# Editing a nanobody against a Morganellaceae transposase

Target, a transposase from Morganellaceae (possibly a single domain): MVITEAANSEIIIASFITERRKHHRCVDAALLATPVRASSVGVLFRKTTITGKANHMMRAYKIICKEADRDR

Starting nanobody, numbered sequentially along the chain: QVQLQESGGGLVQAGGSLRLSCAASGSTDHINVYGWYRQAPGKEREFVAAIHRGGIILYRDSVKGRFTISRDNAKNTVYLQMNSLKPEDTAVYYCAADRDSYYDEFDYWGQGTQVTVSS

Predicted starting complex, target first:
């Protein structure tokens, strides 16, 4: 049972092991800055699902995308 | 400049499926995020889904598990596969694109495509 009055959202980050450091950096950036939860599965192909209240999740998404583009 | 053109809308019965397409043209090399928004009559435009060039996806909770966002880089096209449609999904669906910033609204918008879900 999920109790979600504030319209929760879901972020999905998936990558192959060759981008594992970037994957973890992105997830860590979101967790440090926003009150969201993360759950990861997989070793060679990793999928991290991030969930939380919609306002926190929009901010988390922006942080994740900015971090993913950092080295561009 | 970037132009976005939506297609694939229409009338469908509840429980049905539609696939929306958003063809992007112009200076698309710097687009970081594509998104789908929707607006029902008398309501504010609301976020539906977004996909980052690196594959990072965000879904509004009410559509997760039913809608899937994807992109075809070869065709510069973003898709929204909508399954298990409900009457409350009835809206004009807009494609949006954001090229450089994550603190402003999306830079580019399509004209919209109507989705009508009958009970």
């Amino acid at each position: 049972m999920v109790i979600t009055e504030a319209a929760n959202s879901e972020i999905i980050i998936a990558s192959f092991i060759t981008e594992r450091r970037k994957h973890h950096r992105c997830v860590d950036a979101a967790l440090l800055a926003t009150p969201v939860r993360a759950s990861s599965v997989g070793v060679l192909f990793r999928k991290t699902t991030i969930t939380g209240k919609a306002n926190h999740m929009m901010r988390a998404y922006k942080i994740i995308c900015k971090e993913a583009d950092r080295d561009r | 400049q970037v132009q976005l053109q939506e297609s694939g809308g229409g009338l469908v019965q509840a429980g049905g499926s539609l696939r929306l397409s958003c063809a992007a043209s112009g200076s698309t090399d710097h687009i970081n995020v594509y998104g789908w928004y929707r607006q029902a009559p008398g309501k504010e435009r609301e976020f539906v889904a977004a996909i980052h060039r690196g594959g990072i996806i965000l879904y509004r909770d009410s559509v997760k598990g039913r809608f899937t966002i994807s992109r075809d880089n070869a065709k510069n096209t973003v898709y929204l596969q909508m399954n298990s449609l409900k009457p409350e999904d009835t809206a004009v669906y807009y494609c949006a694109a954001d090229r450089d910033s994550y603190y402003d609204e999306f830079d580019y918008w399509g004209q919209g495509t109507q989705v009508t879900v009958s009970s």

Every structure and outcome here is a computed prediction, not a measurement.

## Contacts with the target's helix and strand

Candidate 1 changes V to I at position 33, in CDR1, where the valine only grazes target Y61 and C65. Where does it land relative to the parent, the best design so far?

Prediction: On par, so the starting design remains the parent. The isoleucine rests against target Y61 and K62, and CDR3 gains contacts, while binder Y59 stops packing against target I12. The gains and the loss may offset each other.

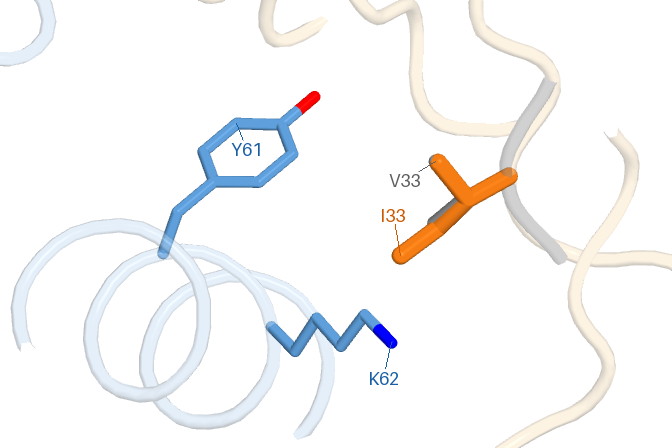
V to I at position 33 near target Y61 and K62, with the old binder overlaid on the new pose (old side chain gray, new orange, target residues blue). Only one of the repeated predictions is pictured each time, with dashes for its possible hydrogen bonds; the discussion ignores those that don't recur across predictions.

Candidate 2 changes I to E at position 57, in CDR2, where the backbone hydrogen-bonds to that of target I12. How does it fare against the parent?

Prediction: It fares worse and is dropped. The backbone bond survives, which points to the side chain: a charged group probably makes a poor neighbor for the nonpolar target I12.

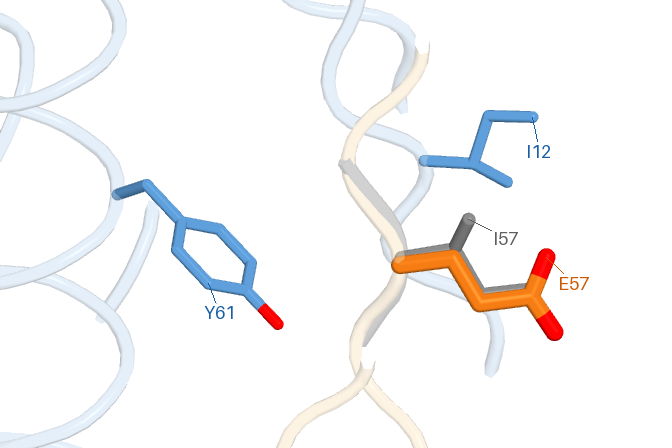
I to E at position 57, with target I12 and Y61.

Candidate 3 changes Y to E at position 102, in CDR3. The tyrosine lies against target K62, C65 and K66 and hydrogen-bonds to D69. Does the edit favor or disfavor binding?

Prediction: It is expected to do neither, and the parent stays. The glutamate finds no lasting contact, so this parent apparently manages without the ring. The contacts do not explain why.

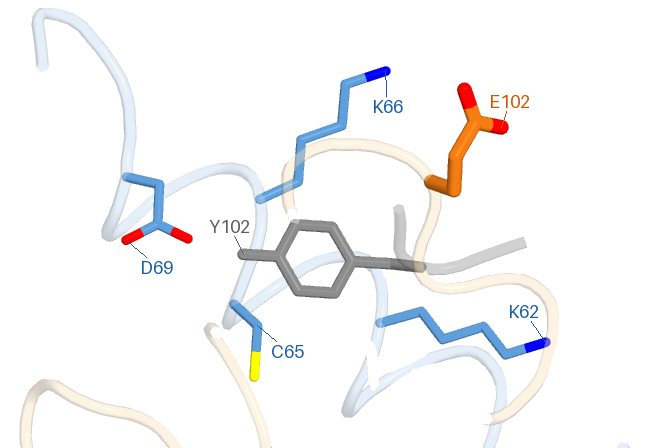
Y to E at position 102, with target K62, C65, K66 and D69.

Candidate 4 changes H to M at position 52, in CDR2. The histidine has a backbone hydrogen bond with target Y61, touches C65 and hydrogen-bonds to D69. Does the edit sacrifice binding strength?

Prediction: Yes, a great deal of predicted strength is lost, and the edit is discarded. No reliable pose emerges. Methionine has neither a ring nor a side-chain hydrogen-bond donor, so it probably cannot replace the link to target D69.

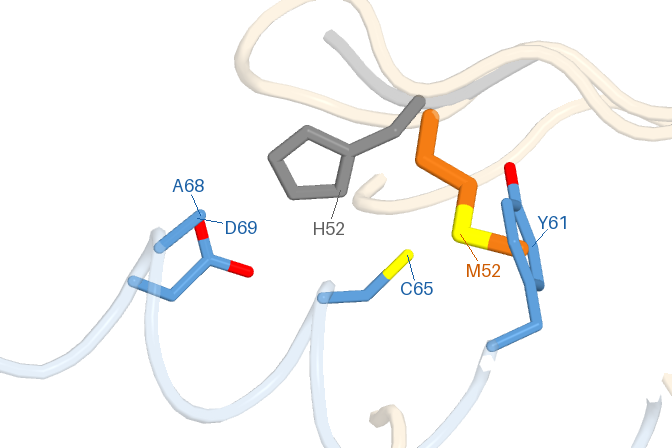
H to M at position 52, overlaid on the parent's pose beside target Y61, C65, A68 and D69.

Candidate 5 changes Y to D at position 102, removing the ring that meets target K62, C65, K66 and D69. What is the expected effect on binding?

Prediction: Essentially none is expected, and the parent stays. The aspartate holds no stable contact, but binder Y103 now leans on target K62 and C65 and may stand in for the missing ring.

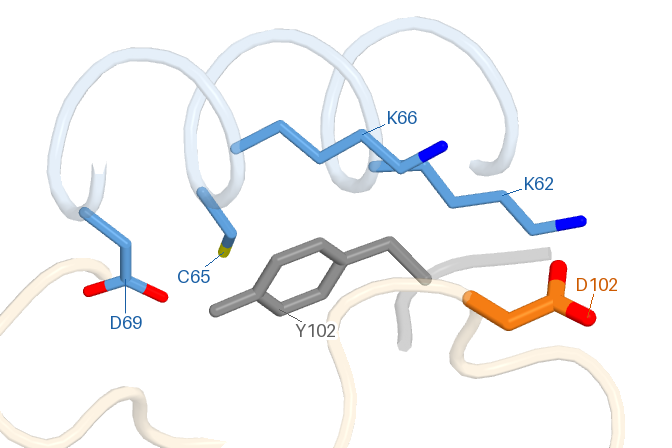
Y to D at position 102, with target K62, C65, K66 and D69.

## CDR2 and CDR3 around target Y61 and K62

Candidate 6 changes I to L at position 56, in CDR2. The isoleucine nestles among target I13, Y61 and I64, with a backbone hydrogen bond to Y61. Does the edit reduce the binder's hold?

Prediction: No, the modelled hold is about the same, and the parent stays. The pose shifts, with leucine keeping the backbone bond but meeting target I3 and C65. Binder I57 loses its backbone pairing while CDR3 gains contacts. A similar nonpolar side chain seems to allow a comparable fit.

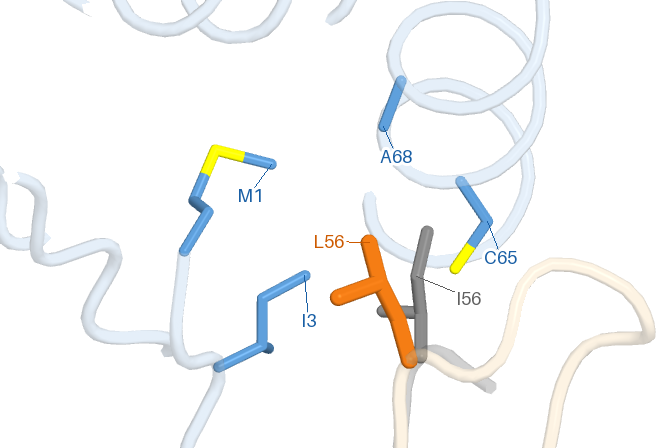
I to L at position 56 near target M1, I3, C65 and A68, with the old binder overlaid on the new pose.

Candidate 7 changes I to E at position 56, replacing the same contact with target I13, Y61 and I64. Where does it land relative to the parent?

Prediction: Far below it, and the edit is dropped. The binder cannot be placed with confidence. Burying a carboxylate among nonpolar side chains would strip away its water without supplying a partner, a cost that leucine avoids.

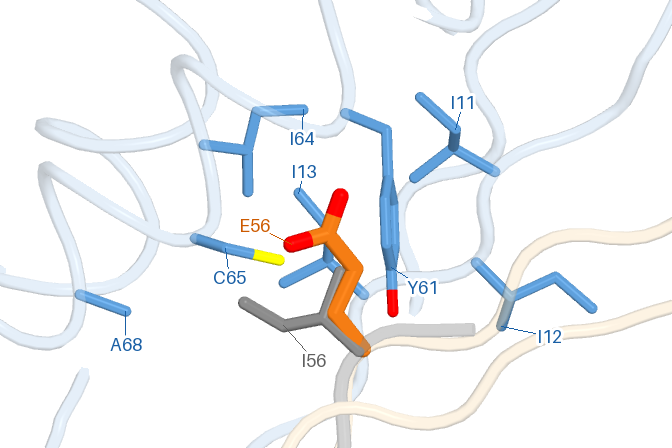
I to E at position 56, overlaid on the parent's pose near target I13, Y61, I64 and their neighbors.

Candidate 8 changes Y to T at position 103, in CDR3, where the tyrosine makes only glancing contact with target K62. How does it fare against the parent?

Prediction: It fares better and becomes the parent. The threonine has a backbone hydrogen bond with target K62, and binder Y102 adds packing against target D69. A backbone bond need not depend on threonine, so the benefit may come from a smaller, branched residue helping the loop settle.

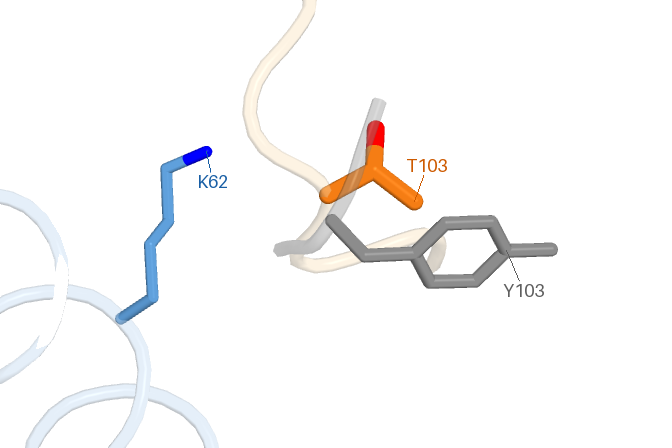
Y to T at position 103, with target K62.

Candidate 9 changes L to G at position 58, in CDR2. The leucine presses against target I11, M58 and Y61. Does the edit favor or disfavor binding?

Prediction: It strongly disfavors predicted binding and is discarded. No dependable pose is found. Glycine removes a nonpolar bridge between the target's strand and helix, and may also loosen the binder's backbone.

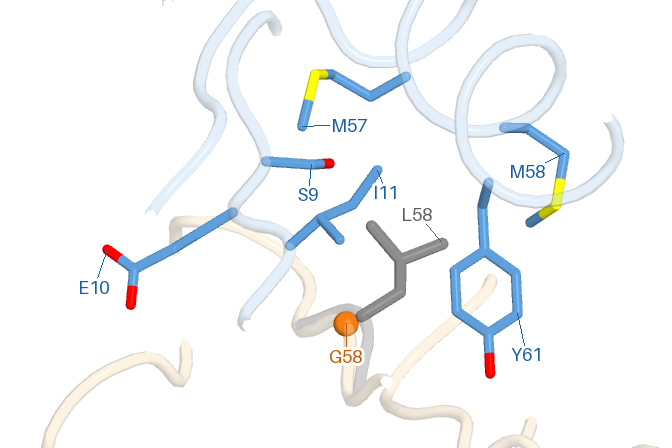
L to G at position 58, overlaid on the parent's pose near target I11, M57, M58 and Y61.

## CDR1 beside target D69

Candidate 10 changes N to H at position 32, where the asparagine just brushes target D69 and R72. Does the edit sacrifice binding strength?

Prediction: No, computed strength is preserved, and the parent stays. The histidine only skims target K62, C65 and D69. Contacts appear elsewhere, including a salt bridge from binder R53 to target D69, but why they bring no net gain is unclear.

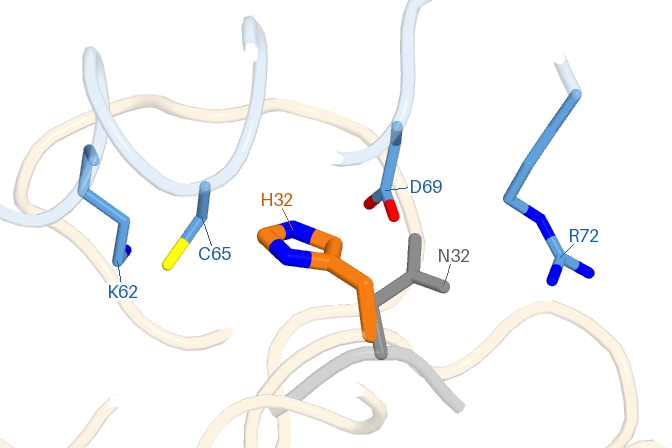
N to H at position 32, with target K62, C65, D69 and R72.

Candidate 11 changes N to D at position 32, again at the fringe of target D69 and R72. What is the expected effect on binding?

Prediction: It is expected to diminish binding greatly and is dropped. The aspartate sits near the likewise negative target D69, and binder Y102 loses its contacts with target C65 and D69. A new salt bridge from binder D98 to target K62 does not make up the loss. Since asparagine and aspartate are nearly the same shape, repulsion is the likely cause.

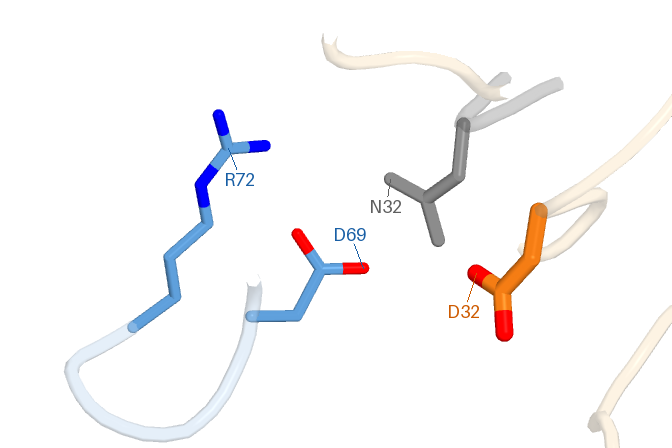
N to D at position 32, with target D69 and R72.

Candidate 12 changes N to S at position 32, replacing the amide that lightly touches target D69 and R72. Does the edit reduce the binder's hold?

Prediction: No, the predicted hold becomes firmer, and this design, carrying S32 and T103, is the new parent. The serine itself hardly reaches target D69, but binder V33 now packs against target C65, and binder H52 and R53 against target D69. A small, neutral residue may give its neighbors room to close in.

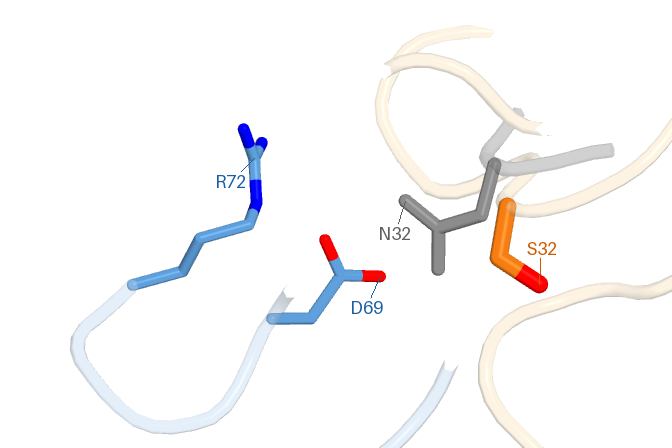
N to S at position 32, with target D69 and R72.

## CDR3 along the helix

Candidate 13 changes Y to E at position 102 in the new parent. Here the tyrosine covers target C65, K66 and D69 and hydrogen-bonds to D69. Where does it land relative to that parent?

Prediction: Below it, so the tyrosine stays. The glutamate forms a salt bridge with target K66, and binder S32 hydrogen-bonds to target D69. However, binder R53 and D104 lose their packing against target D69 and R59, respectively. The same edit is neutral in candidate 3, which suggests that the ring's value depends on the loops around it.

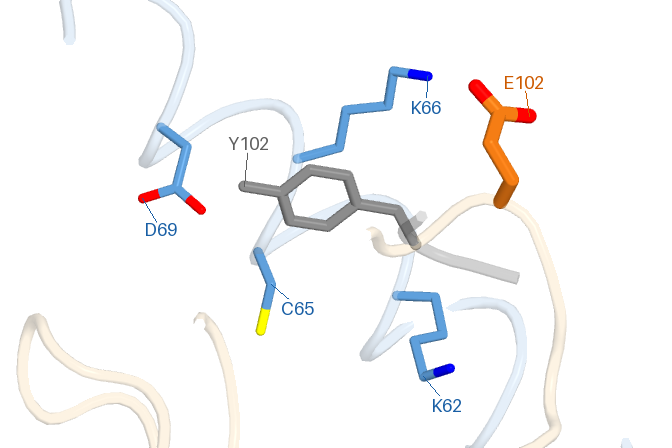
Y to E at position 102, with target K62, C65, K66 and D69.

Candidate 14 changes T to Y at position 103, restoring the starting residue. The threonine has a backbone hydrogen bond with target K62. How does it fare against the parent?

Prediction: It fares worse, and the threonine is kept. Tyrosine makes the backbone bond too, so that bond alone cannot explain the preference. Binder H52 and R53 both lose packing against target D69, hinting that the bulky ring alters how the other loops sit.

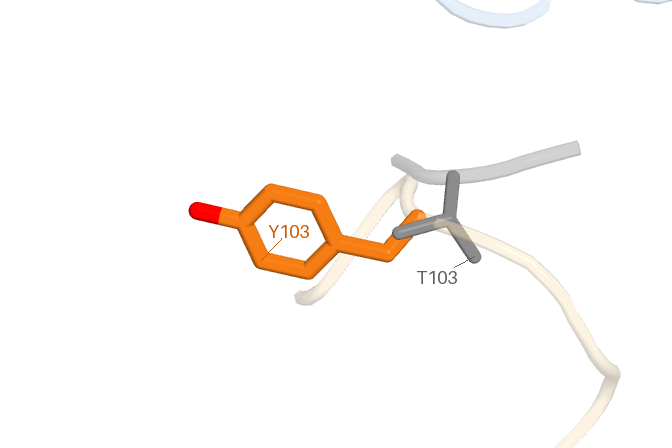
T to Y at position 103, with no target residue near enough to be drawn.

## CDR1 and CDR2 across the helix and strand

Candidate 15 changes L to H at position 58. In this parent, the leucine fits against target I11, M57, M58 and Y61. Does the edit favor or disfavor binding?

Prediction: It heavily disfavors modelled binding and is discarded. The histidine meets target E5 and Y61 but gives up I11 and both methionines. Although some contacts form elsewhere, binder H52 also loses its hydrogen bond to target D69. Together with the glycine result, this suggests that the site needs a side chain that is both sizeable and nonpolar.

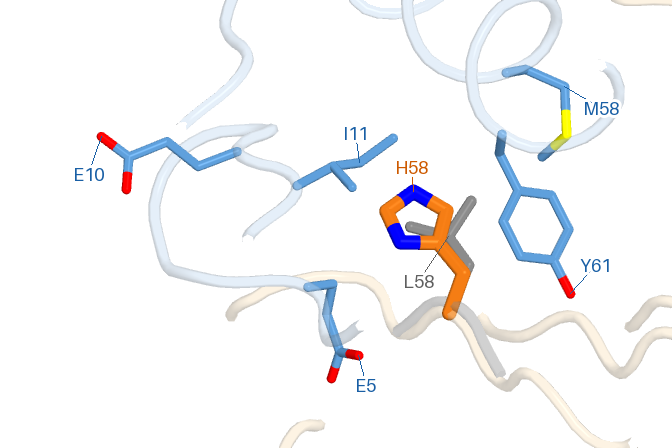
L to H at position 58 near target E5, E10, I11, M58 and Y61, with the old binder overlaid on the new pose.

Candidate 16 changes V to L at position 33, where the valine now sits against target Y61 and C65. Does the edit sacrifice binding strength?

Prediction: Yes, predicted strength is sacrificed, and the valine stays. The leucine contacts target Y61 and K62 in a shifted pose. Binder I56 trades target I64 for I3 and C65, and binder R53 loses packing against target D69 and R72. Valine and isoleucine branch nearer the backbone and may fit more easily, though the isoleucine result comes from a different parent.

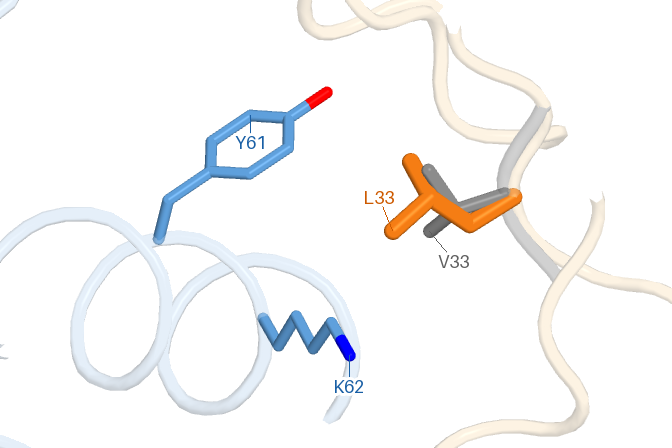
V to L at position 33 near target Y61 and K62, with the old binder overlaid on the new pose.

Candidate 17 changes R to Q at position 53, in CDR2. The arginine lies against target D69, with which it forms a salt bridge, and against the like-charged target R72. What is the expected effect on binding?

Prediction: Little or none is expected, and the parent stays. The glutamine hydrogen-bonds to target D69 and still touches R72, so losing an attraction and a repulsion may balance out. Backbone bonds to target N8, E10 and I12 also disappear, and the contacts do not show why this is tolerated.

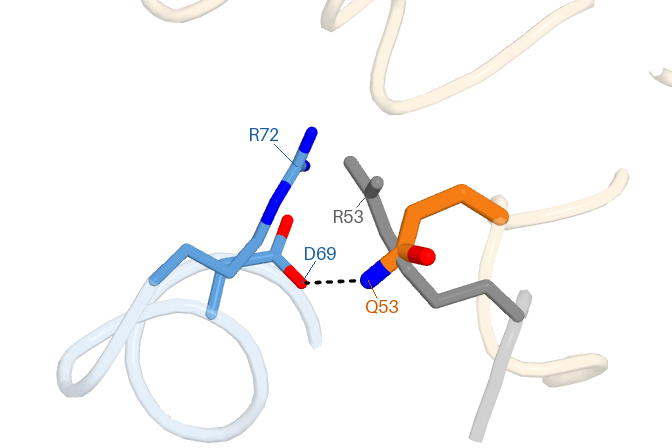
R to Q at position 53, with target D69 and R72.

Candidate 18 changes H to M at position 52 in the current parent. The histidine packs against target C65 and D69, hydrogen-bonds to D69 and has a backbone bond with Y61. Does the edit reduce the binder's hold?

Prediction: Yes, the computed hold is sharply reduced, and the histidine is kept. As in candidate 4, no trustworthy pose results. The edits at positions 32 and 103 apparently cannot compensate for losing this polar ring.

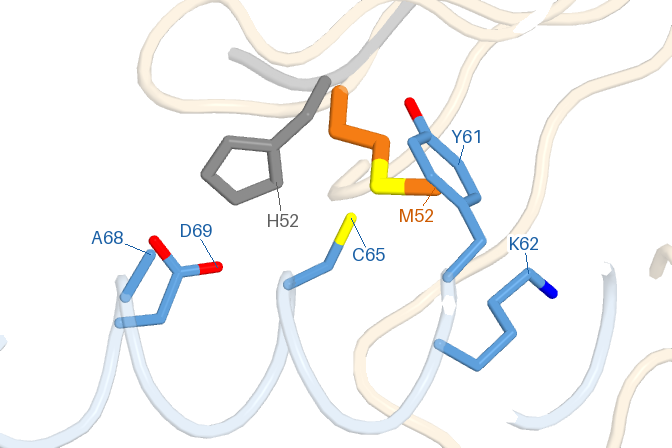
H to M at position 52, overlaid on the parent's pose beside target Y61, K62, C65, A68 and D69.

Candidate 19 changes I to L at position 57, where the isoleucine engages target I12 through a hydrogen bond between backbones. Where does it land relative to the parent?

Prediction: Above it, and the edit is carried forward. The leucine keeps that bond and adds packing against target I12, while binder D61 gains contact with target S9. Leucine's shape probably brings nonpolar surface to the strand in a way that isoleucine and glutamate do not.

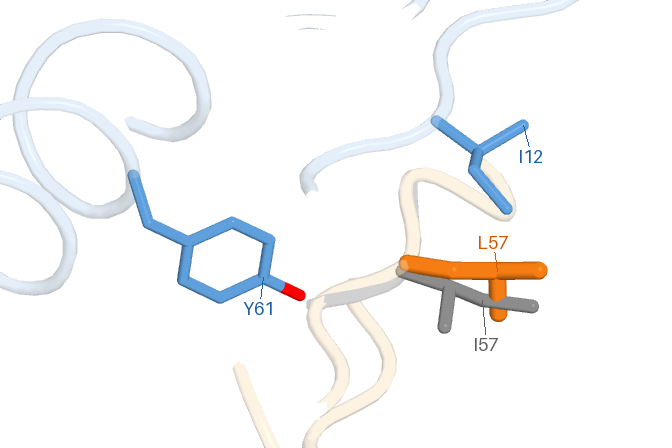
I to L at position 57, with target I12 and Y61.

## The whole interface

Candidate 19 is the best design overall. It combines Y to T at position 103, N to S at position 32 and I to L at position 57. It ranks far above the starting design, and its interface is predicted with confidence.

Final sequence: QVQLQESGGGLVQAGGSLRLSCAASGSTDHISVYGWYRQAPGKEREFVAAIHRGGILLYRDSVKGRFTISRDNAKNTVYLQMNSLKPEDTAVYYCAADRDSYTDEFDYWGQGTQVTVSS

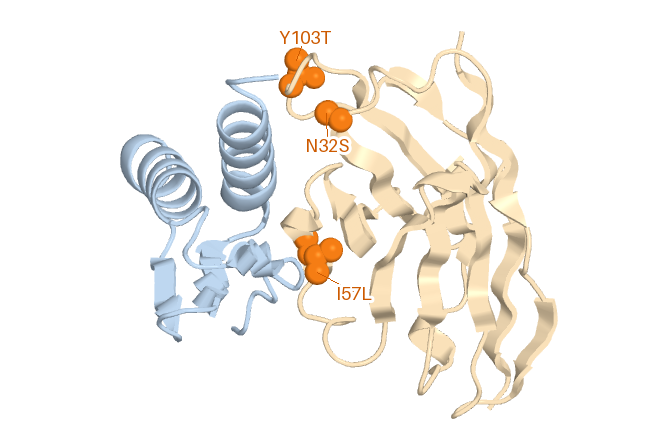
The final complex, with the target pale blue, the binder pale orange and the side chains that differ from the start as orange spheres.

## What this target wants from a binder

The predictions favor an interface carried by CDR2. Binder positions 56 and 58 need nonpolar side chains for the patch formed by target I11, M58, Y61 and I64: isoleucine or leucine at 56, and leucine at 58. Position 52 favors histidine, which can rest on target C65 while hydrogen-bonding to D69. Arginine and glutamine serve about equally at 53.

Along the target's strand, binder L57, Y59 and D61 pair their backbones with target I12, E10 and N8, and binder K64 adds a salt bridge to target E10. Leucine is the best residue tried at 57. On the helix side, the predictions favor compact binder residues, namely S32, V33 and T103, and in that setting tyrosine is preferred to glutamate at 102.

They weigh against acidic residues at binder positions 32, 56 and 57, methionine at 52, glycine or histidine at 58, leucine at 33 and tyrosine at 103.